Tuning a nanobody against the UPF0235 protein ED208_08340

An arginine sits on a strand near the N-terminus of ED208_08340, a UPF0235 protein from Gammaproteobacteria, offering a binder a positive charge and several hydrogen bond donors. Every structure and change in binding described here is a computer prediction rather than an observation.

Target sequence: MSAPLRLPLKVAPKASRNAVTGWMGETLKLSVTVAPEKGKANQAVVDLLCEVLHLPKSAVRIVRGETSTSKLAEIDGLDAQELHRRLSR

Starting nanobody, numbered straight along its chain: QVQLQESGGGLVQAGGSLRLSCAVSGSGSIIESADWYRQAPGKQRELVASLSSNGRTYYADSVKGRFTITRDNAKNTVYLQMNSLKPEDTAVYYCHAVLVDIAIDGLFSAYWGQGTQVTVSS

Computed backbone of the complex, before any changes:
């Protein structure tokens, strides 16, 4: 068993596209198209991370900041080096 | 600016104990979760112990039963108690922590400490 990777997120809702938009230190910046309604933004964030990281939905969860644009994700099955590799184009 | 500062490393004989500390300095941030990593010469940095936001702990198999991660919220500090030390525990130990700014937006950020050397002699 291994510890999940913990990744701070900064999320911009009501954007034109769902995308990873960059890094702010060790915080990953994301945009999502949905409104900031509770649940919708969090699900869009999880879906985006799973898509770009090629992970199942069960591997990614929002554990803090569920109602905030500043969120904390836990990610199973990756370390930080592999995360950066998968996010690079 | 926020920094993590490790302390408590040093030279110890096999079978001995050390307690590492990782303290937050700077204004307004508190520890949300923390990890201890170590890196021996010529080896990859490896996760040793982890303390989640919800208090769950994880340990590498090589240290289970010997190492304990804890925190003291009043001191804004995370500890690694290392008992029954072995020469193969010799490494630089690094703290990596997620902090939350206690300002109104609750901003999460992650930081590395500078590392502290642990040397275990036989």
């Amino acid at each position: 068993m291994s510890a999940p990777l913990r990744l701070p997120l900064k999320v911009a809702p009501k954007a034109s596209r769902n995308a990873v938009t960059g890094w702010m230190g060790e915080t990953l910046k994301l945009s999502v198209t949905v409104a900031p309604e509770k649940g919708k933004a969090n699900q869009a964030v999880v879906d985006l991370l799973c898509e770009v990281l090629h992970l199942p939905k069960s591997a990614v969860r929002i554990v803090r900041g569920e109602t905030s644009t500043s969120k904390l994700a836990e990610i199973d099955g990756l370390d930080a080096q592999e995360l950066h590799r998968r996010l690079s184009r | 600016q926020v920094q993590l500062q490790e302390s408590g490393g040093g030279l110890v004989q096999a079978g001995g104990s050390l307690r590492l500390s990782c303290a937050v300095s700077g204004s307004g941030s508190i520890i949300e979760s923390a990890d201890w990593y170590r890196q021996a010469p010529g080896k990859q940095r490896e996760l040793v112990a982890s303390l989640s936001s919800n208090g769950r702990t994880y340990y590498a198999d090589s240290v289970k039963g010997r190492f304990t991660i804890t925190r003291d919220n009043a001191k804004n500090t995370v500890y690694l108690q290392m008992n029954s030390l072995k020469p193969e525990d010799t490494a630089v130990y690094y703290c990596h922590a997620v902090l939350v700014d206690i300002a109104i937006d609750g901003l999460f950020s992650a930081y590395w400490g500078q590392g502290t050397q642990v040397t275990v002699s036989s």

That arginine, the target's R6, initially met the binder's S33 and D35 in CDR1 and S50 and S52 in CDR2. The binder's E32 paired with a second target arginine, R64, while CDR3 lay across the target's P8, E26 and S70 to L72. Each design below added swaps to the baseline, meaning the best design up to that point.

1. The first design made three swaps in CDR3: I102Y, I104R and L107F. Neither isoleucine had a steady partner, and L107 only grazed the target's S70. Together they were expected to enhance affinity, and all three entered the baseline. Y102 and R104 found no lasting contact, but F107 settled against the target's M24. A ring against methionine is a plausible source of the gain, though that swap was not tested alone.

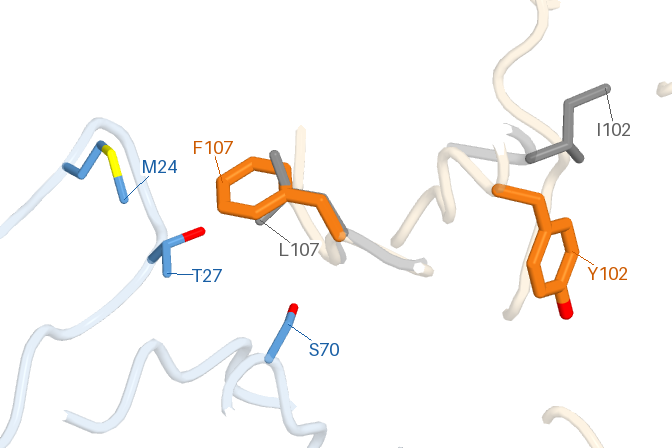
L107F and I102Y with the target's M24, T27 and S70; old side chains are gray, new ones orange and target residues blue. The close-ups each come from a single predicted structure, whose polar contacts are dashed; only those that persist from model to model count as bonds in the text.

2. S53G removed a CDR2 side chain that just brushed the target's R64. Affinity was expected to rise, and the glycine was kept. It touched R64 no more than serine had, but the binder's E32 now also packed against the target's L72. Extra backbone freedom may have helped the neighboring loops settle.

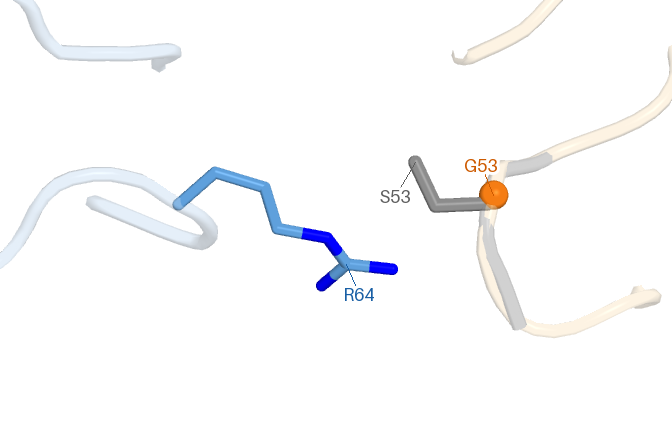
S53G with the target's R64.

3. S33N enlarged a CDR1 residue that rested against the target's R6. This was expected to reduce affinity and was dropped. N33 still lay against R6, and the binder's V98 gained the target's P8, so the contacts do not explain the loss. Space around the arginine may be tight.

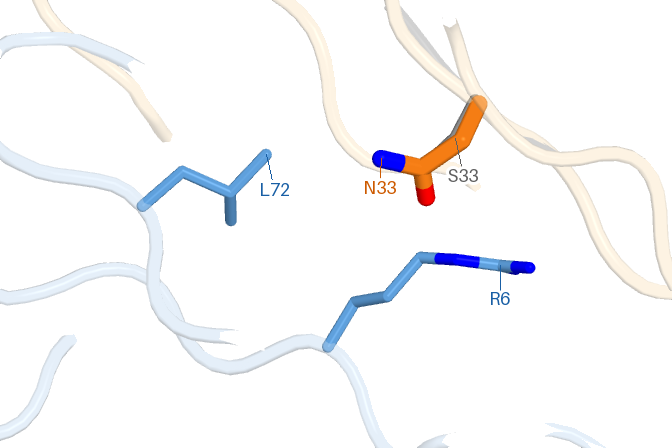
S33N with the target's R6 and L72.

4. A34F in CDR1 came with R56E and Y58F in CDR2. A34 and R56 lightly touched the target's R6 and E74 respectively, while Y58 covered its first three residues. The expected result was a large drop in affinity. No reliable pose emerged, leaving the cause uncertain. A bulky ring at 34 could have disturbed the fold, and E56 could have repelled E74.

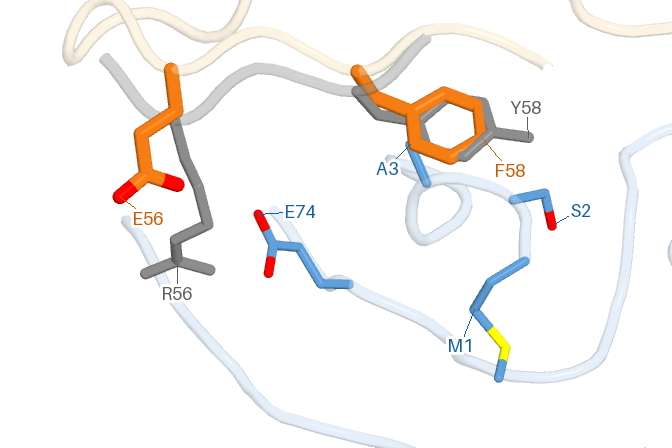
Y58F and R56E with the target's M1, S2, A3 and E74.

5. This design combined D35G, S52V and F107Y. D35 had formed a salt bridge with the target's R6, S52 a hydrogen bond to it, and F107 had leaned on the target's M24. Affinity was expected to fall sharply. G35 lost contact, V52 could only pack against R6, and Y107 hardly reached M24. Although the binder's E32 picked up a salt bridge to R6, stripping away the arginine's usual polar partners was probably costly.

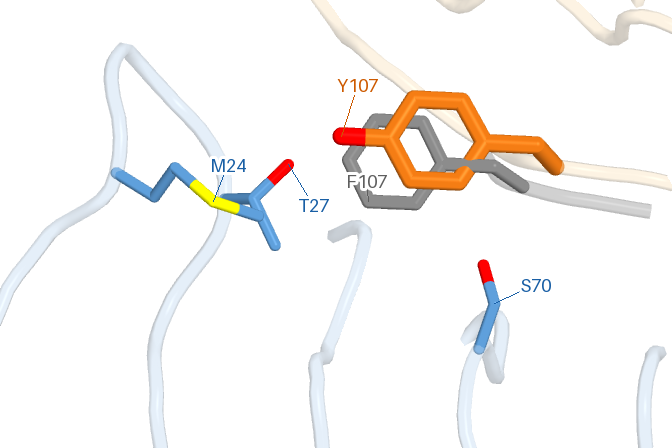
F107Y with the target's M24, T27 and S70.

6. E32D shortened the acid paired with the target's R64, alongside F108I and S109N in CDR3. F108 had covered the target's P8, R64 and S70 to L72, while S109 skimmed its P8 and T27. The combination was expected to enhance affinity and became the baseline. D32 kept the salt bridge and I108 kept the patch. N109 hydrogen-bonded to the target's backbone at M24, E26 and T27, and the binder's V100 and Y102 now engaged R64. An amide suits exposed loop backbone, making N109 a likely but unproven contributor.

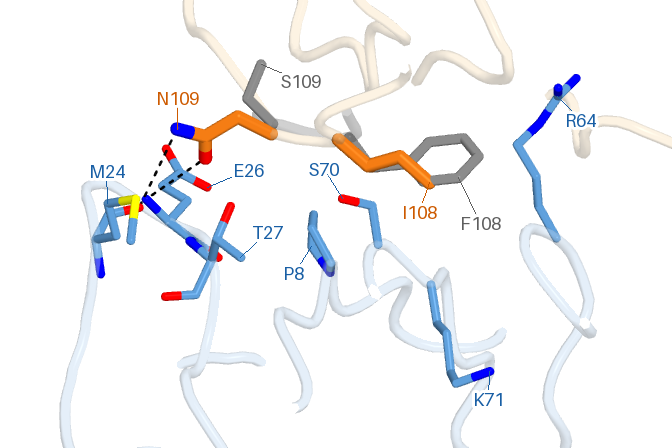
F108I and S109N with the target's P8, M24, E26, T27, R64, S70 and K71.

7. I108L moved the branch point of the side chain covering the target's P8, R64 and S70 to L72. Expected affinity was about unchanged, so isoleucine stayed. L108 held everything but P8, which the binder's V98 took over. The patch apparently accepts more than one hydrophobic shape.

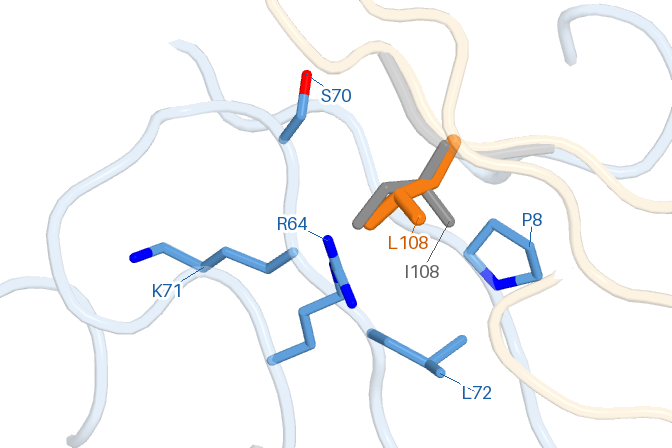
I108L with the target's P8, R64, S70, K71 and L72.

8. S29F and D32E in CDR1 were joined by N54G in CDR2. Of the old residues, only D32 had a steady partner, the target's R64. The swaps were expected to leave affinity much as it was, and were not kept. F29 and G54 stayed unengaged, while E32 preserved the salt bridge and reached the target's L72. Either acid seemed to serve.

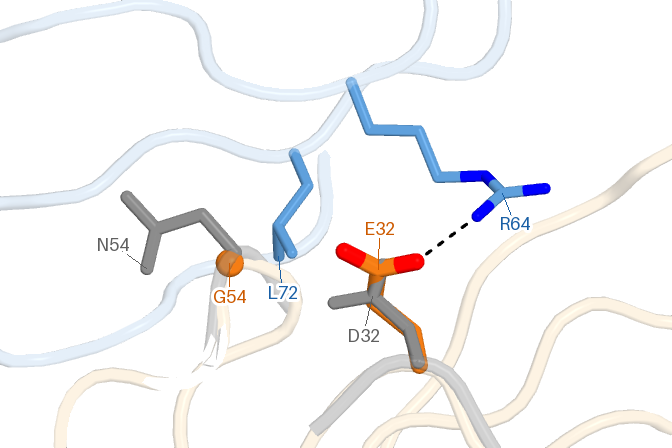
D32E and N54G with the target's R64 and L72.

9. Next came A34Q, V100E and A110Y. The backbone of A34 had hydrogen-bonded to the target's R6, and in CDR3, V100 and A110 had packed against its R64 and E26 respectively. A steep loss of affinity was expected. The complex could not be placed with confidence. Enlarging two alanines may have crowded the interface, whatever a new acid near R64 might have offered.

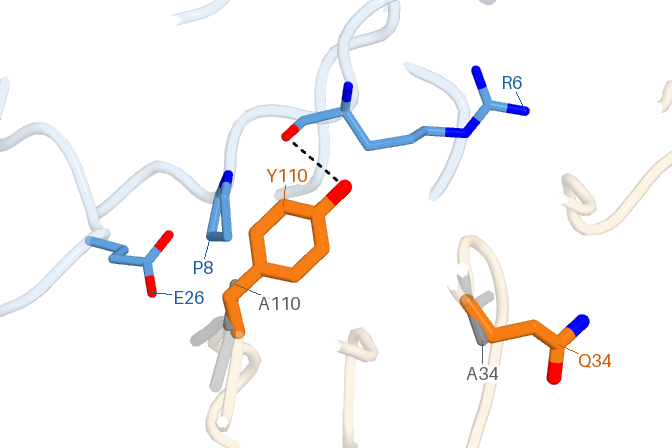
A110Y and A34Q with the target's R6, P8 and E26.

10. S52I, Y58G and F107S altered three separate contacts. S52 had hydrogen-bonded to the target's R6 and E74, Y58 had covered its N-terminus, and F107 had lain on its M24 and T27. These swaps were expected to reduce affinity greatly. I52 merely packed against R6, and the two small replacements scarcely met the target. Losing a hydroxyl and two aromatic surfaces probably added up.

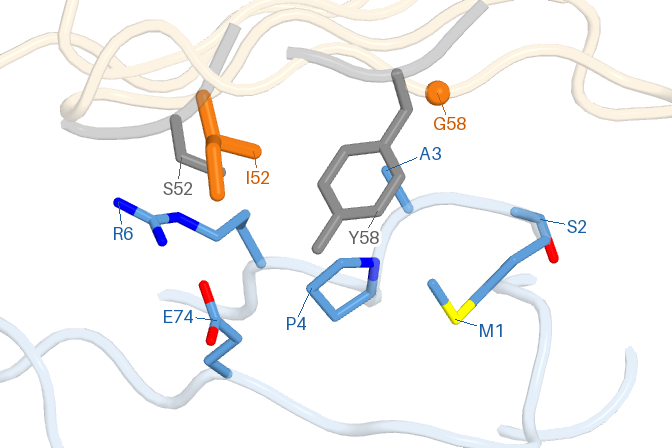
Y58G and S52I with the target's M1 to P4, R6 and E74.

11. H96N, V100T and Y102D all changed CDR3. H96 had hydrogen-bonded to the target's E26, while V100 packed against its R64 and Y102 hydrogen-bonded there. Expected affinity fell a long way. None of the new residues held a contact, and the binder's F107 left the target's M24 and T27. Shorter or more polar side chains seem to have loosened the whole loop.

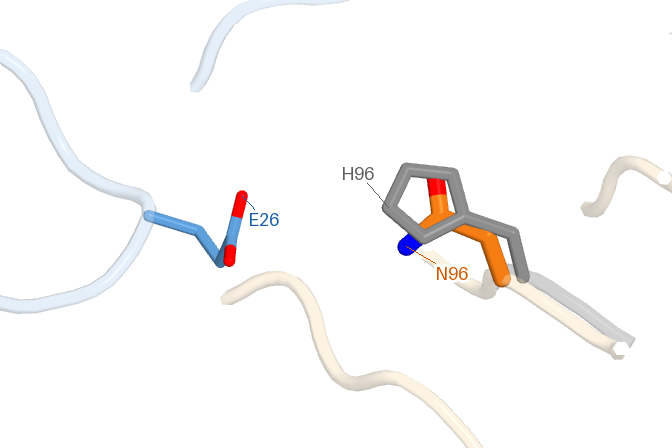
H96N with the target's E26.

12. A34P, V100A and F107Y replaced residues touching, in turn, the target's R6, its R64, and its M24 and T27. The design was expected to have much lower affinity. With no dependable pose, blame was hard to assign. Proline lacks a backbone NH and constrains the chain, which could matter where A34 had bound through its backbone.

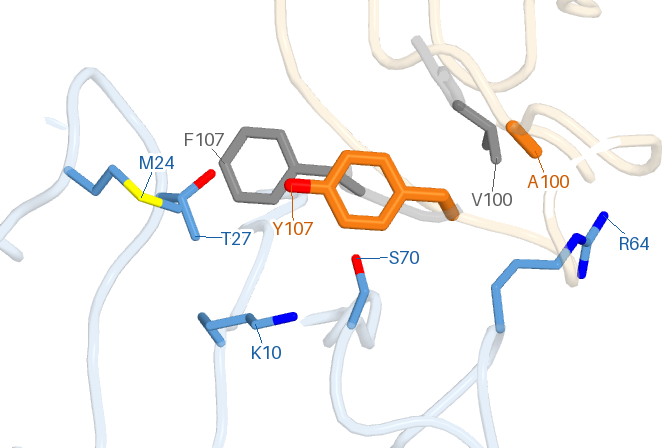
F107Y and V100A with the target's M24, T27, R64 and S70.

13. V100Y alone put an aromatic ring where valine had packed against the target's R64. That single swap was expected to reduce affinity severely. Y100 found no steady partner and the pose shifted, costing the binder's S52 its bond to the target's R6 and Y58 its hold on the target's S2 and A3. Tyrosine can stack on arginine, but here it probably did not fit.

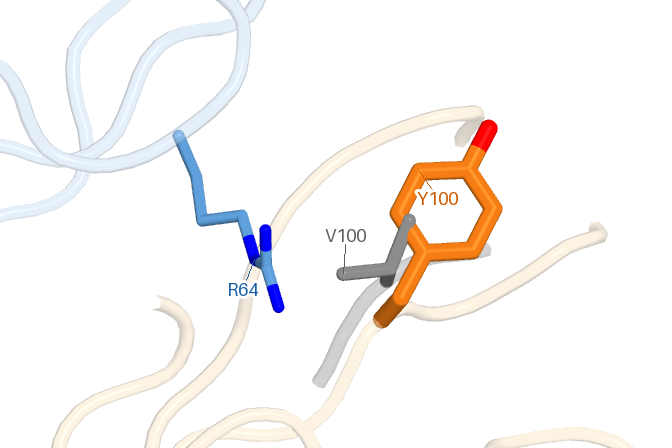
V100Y with the target's R64.

14. In this design, S33R accompanied V100L and A110P. S33 had hydrogen-bonded to the target's R6, with V100 against its R64 and A110 against its E26. A major fall in affinity was expected. No convincing complex formed in the model. An arginine facing R6 would bring both bulk and repulsion, although either CDR3 swap could also have been responsible.

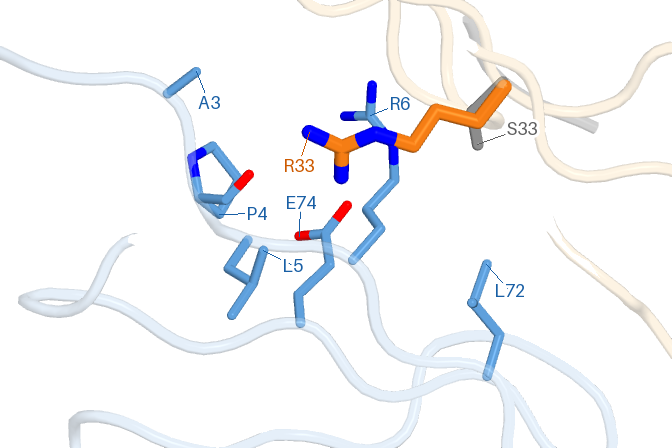
S33R, laid onto the baseline's pose, with the target's A3 to R6, L72 and E74.

15. D35Q, L51W and N109I touched all three CDRs. D35 had paired with the target's R6, L51 had grazed it, and N109 had bonded to the target's M24 to T27 loop. The trio was expected to reduce affinity substantially. Q35 and W51 made no steady contact, I109 only brushed the target's P8, and the binder's S50 and S52 let go of R6. Removing both the charge and the amide likely undid two polar networks.

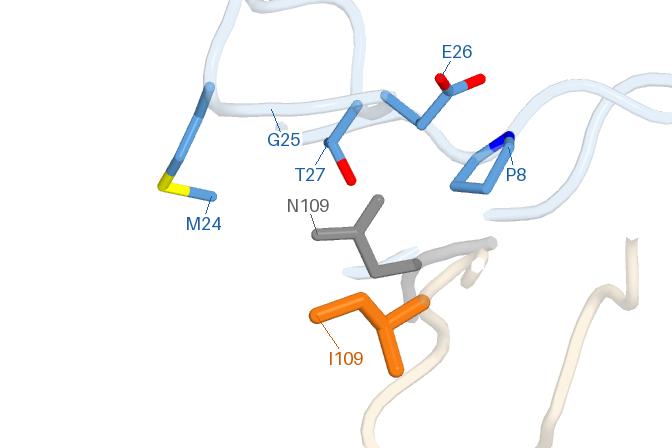
N109I with the target's P8 and M24 to T27.

16. S33N returned, now with V98I and F107H. S33 had bound the target's R6, V98 its L72, and F107 its M24 and T27. Affinity was expected to drop steeply. N33 retained its contacts and I98 added the target's P8, but H107 lost M24 and T27, and the binder's V100 and Y102 released R64. The smaller, more polar ring may have compounded the penalty seen with S33N alone.

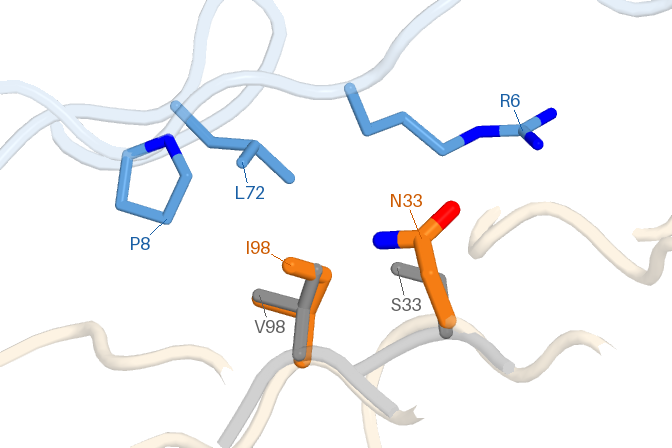
V98I and S33N with the target's R6, P8 and L72.

17. Y58W, F107L and N109F changed the residue covering the target's N-terminus and two that held its M24 to T27 loop. They were expected to reduce affinity. W58 kept the target's S2 and A3 and hydrogen-bonded to the backbone of its M1, but L107 and F109 made only glancing contacts. Losing the loop probably outweighed anything tryptophan added.

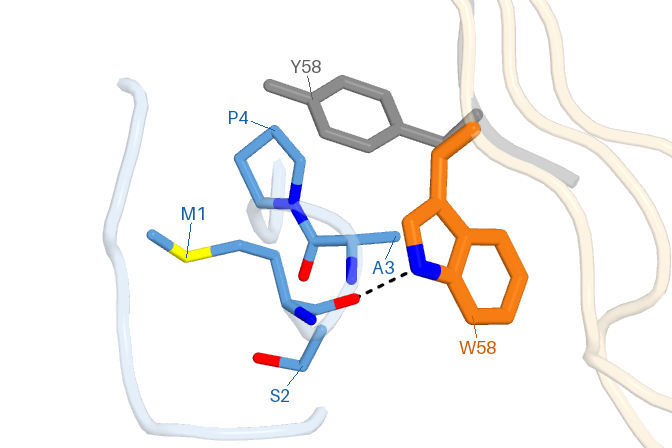
Y58W with the target's M1 to P4.

18. S50P and L51F in CDR2 were combined with I108T. S50 had hydrogen-bonded to the target's R6, L51 had skimmed it, and I108 had covered the patch around the target's L72. Expected affinity was far lower. The pose was unresolved, so any explanation is tentative: proline removed a hydroxyl partner for R6, and threonine offered the patch less nonpolar surface.

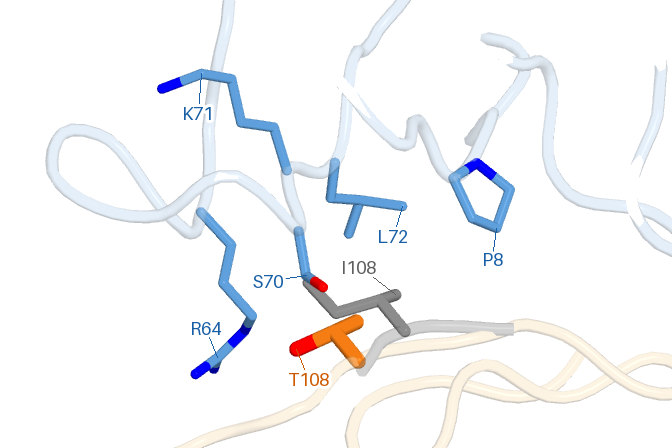
I108T with the target's P8, R64, S70, K71 and L72.

Design 6 was the best overall, carrying E32D, S53G, I102Y, I104R, L107F, F108I and S109N. It had a confidently predicted interface and was expected to bind far more strongly than the starting nanobody.

Final sequence: QVQLQESGGGLVQAGGSLRLSCAVSGSGSIIDSADWYRQAPGKQRELVASLSGNGRTYYADSVKGRFTITRDNAKNTVYLQMNSLKPEDTAVYYCHAVLVDYARDGFINAYWGQGTQVTVSS

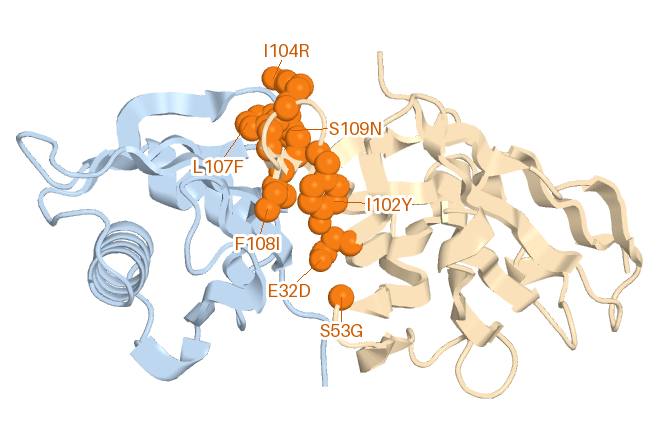
The final complex, with the target in pale blue, the binder in pale orange and side chains that differ from the start as orange spheres.

The predictions favor surrounding the target's R6 with small polar side chains and an acid: the binder's S33, S50, S52 and D35, supported by the backbone of A34. At the target's R64 they favor either acid at binder position 32, a compact valine at 100 and a hydrogen bond from Y102. The patch around the target's P8 and L72 suited isoleucine or leucine at 108, with V98 alongside. The target's M24 to T27 loop was best served by the binder's F107 ring and N109 amide, with H96 and W112 bonding to the target's E26, while an aromatic at binder position 58 covered the target's N-terminus.

The clearest swaps to avoid, each tested alone, were asparagine at binder position 33 and tyrosine at 100. The predictions also disfavored designs that replaced A34 or A110, removed the D35 charge, or gave up F107 or N109, though those swaps always came in groups and their individual costs remain uncertain.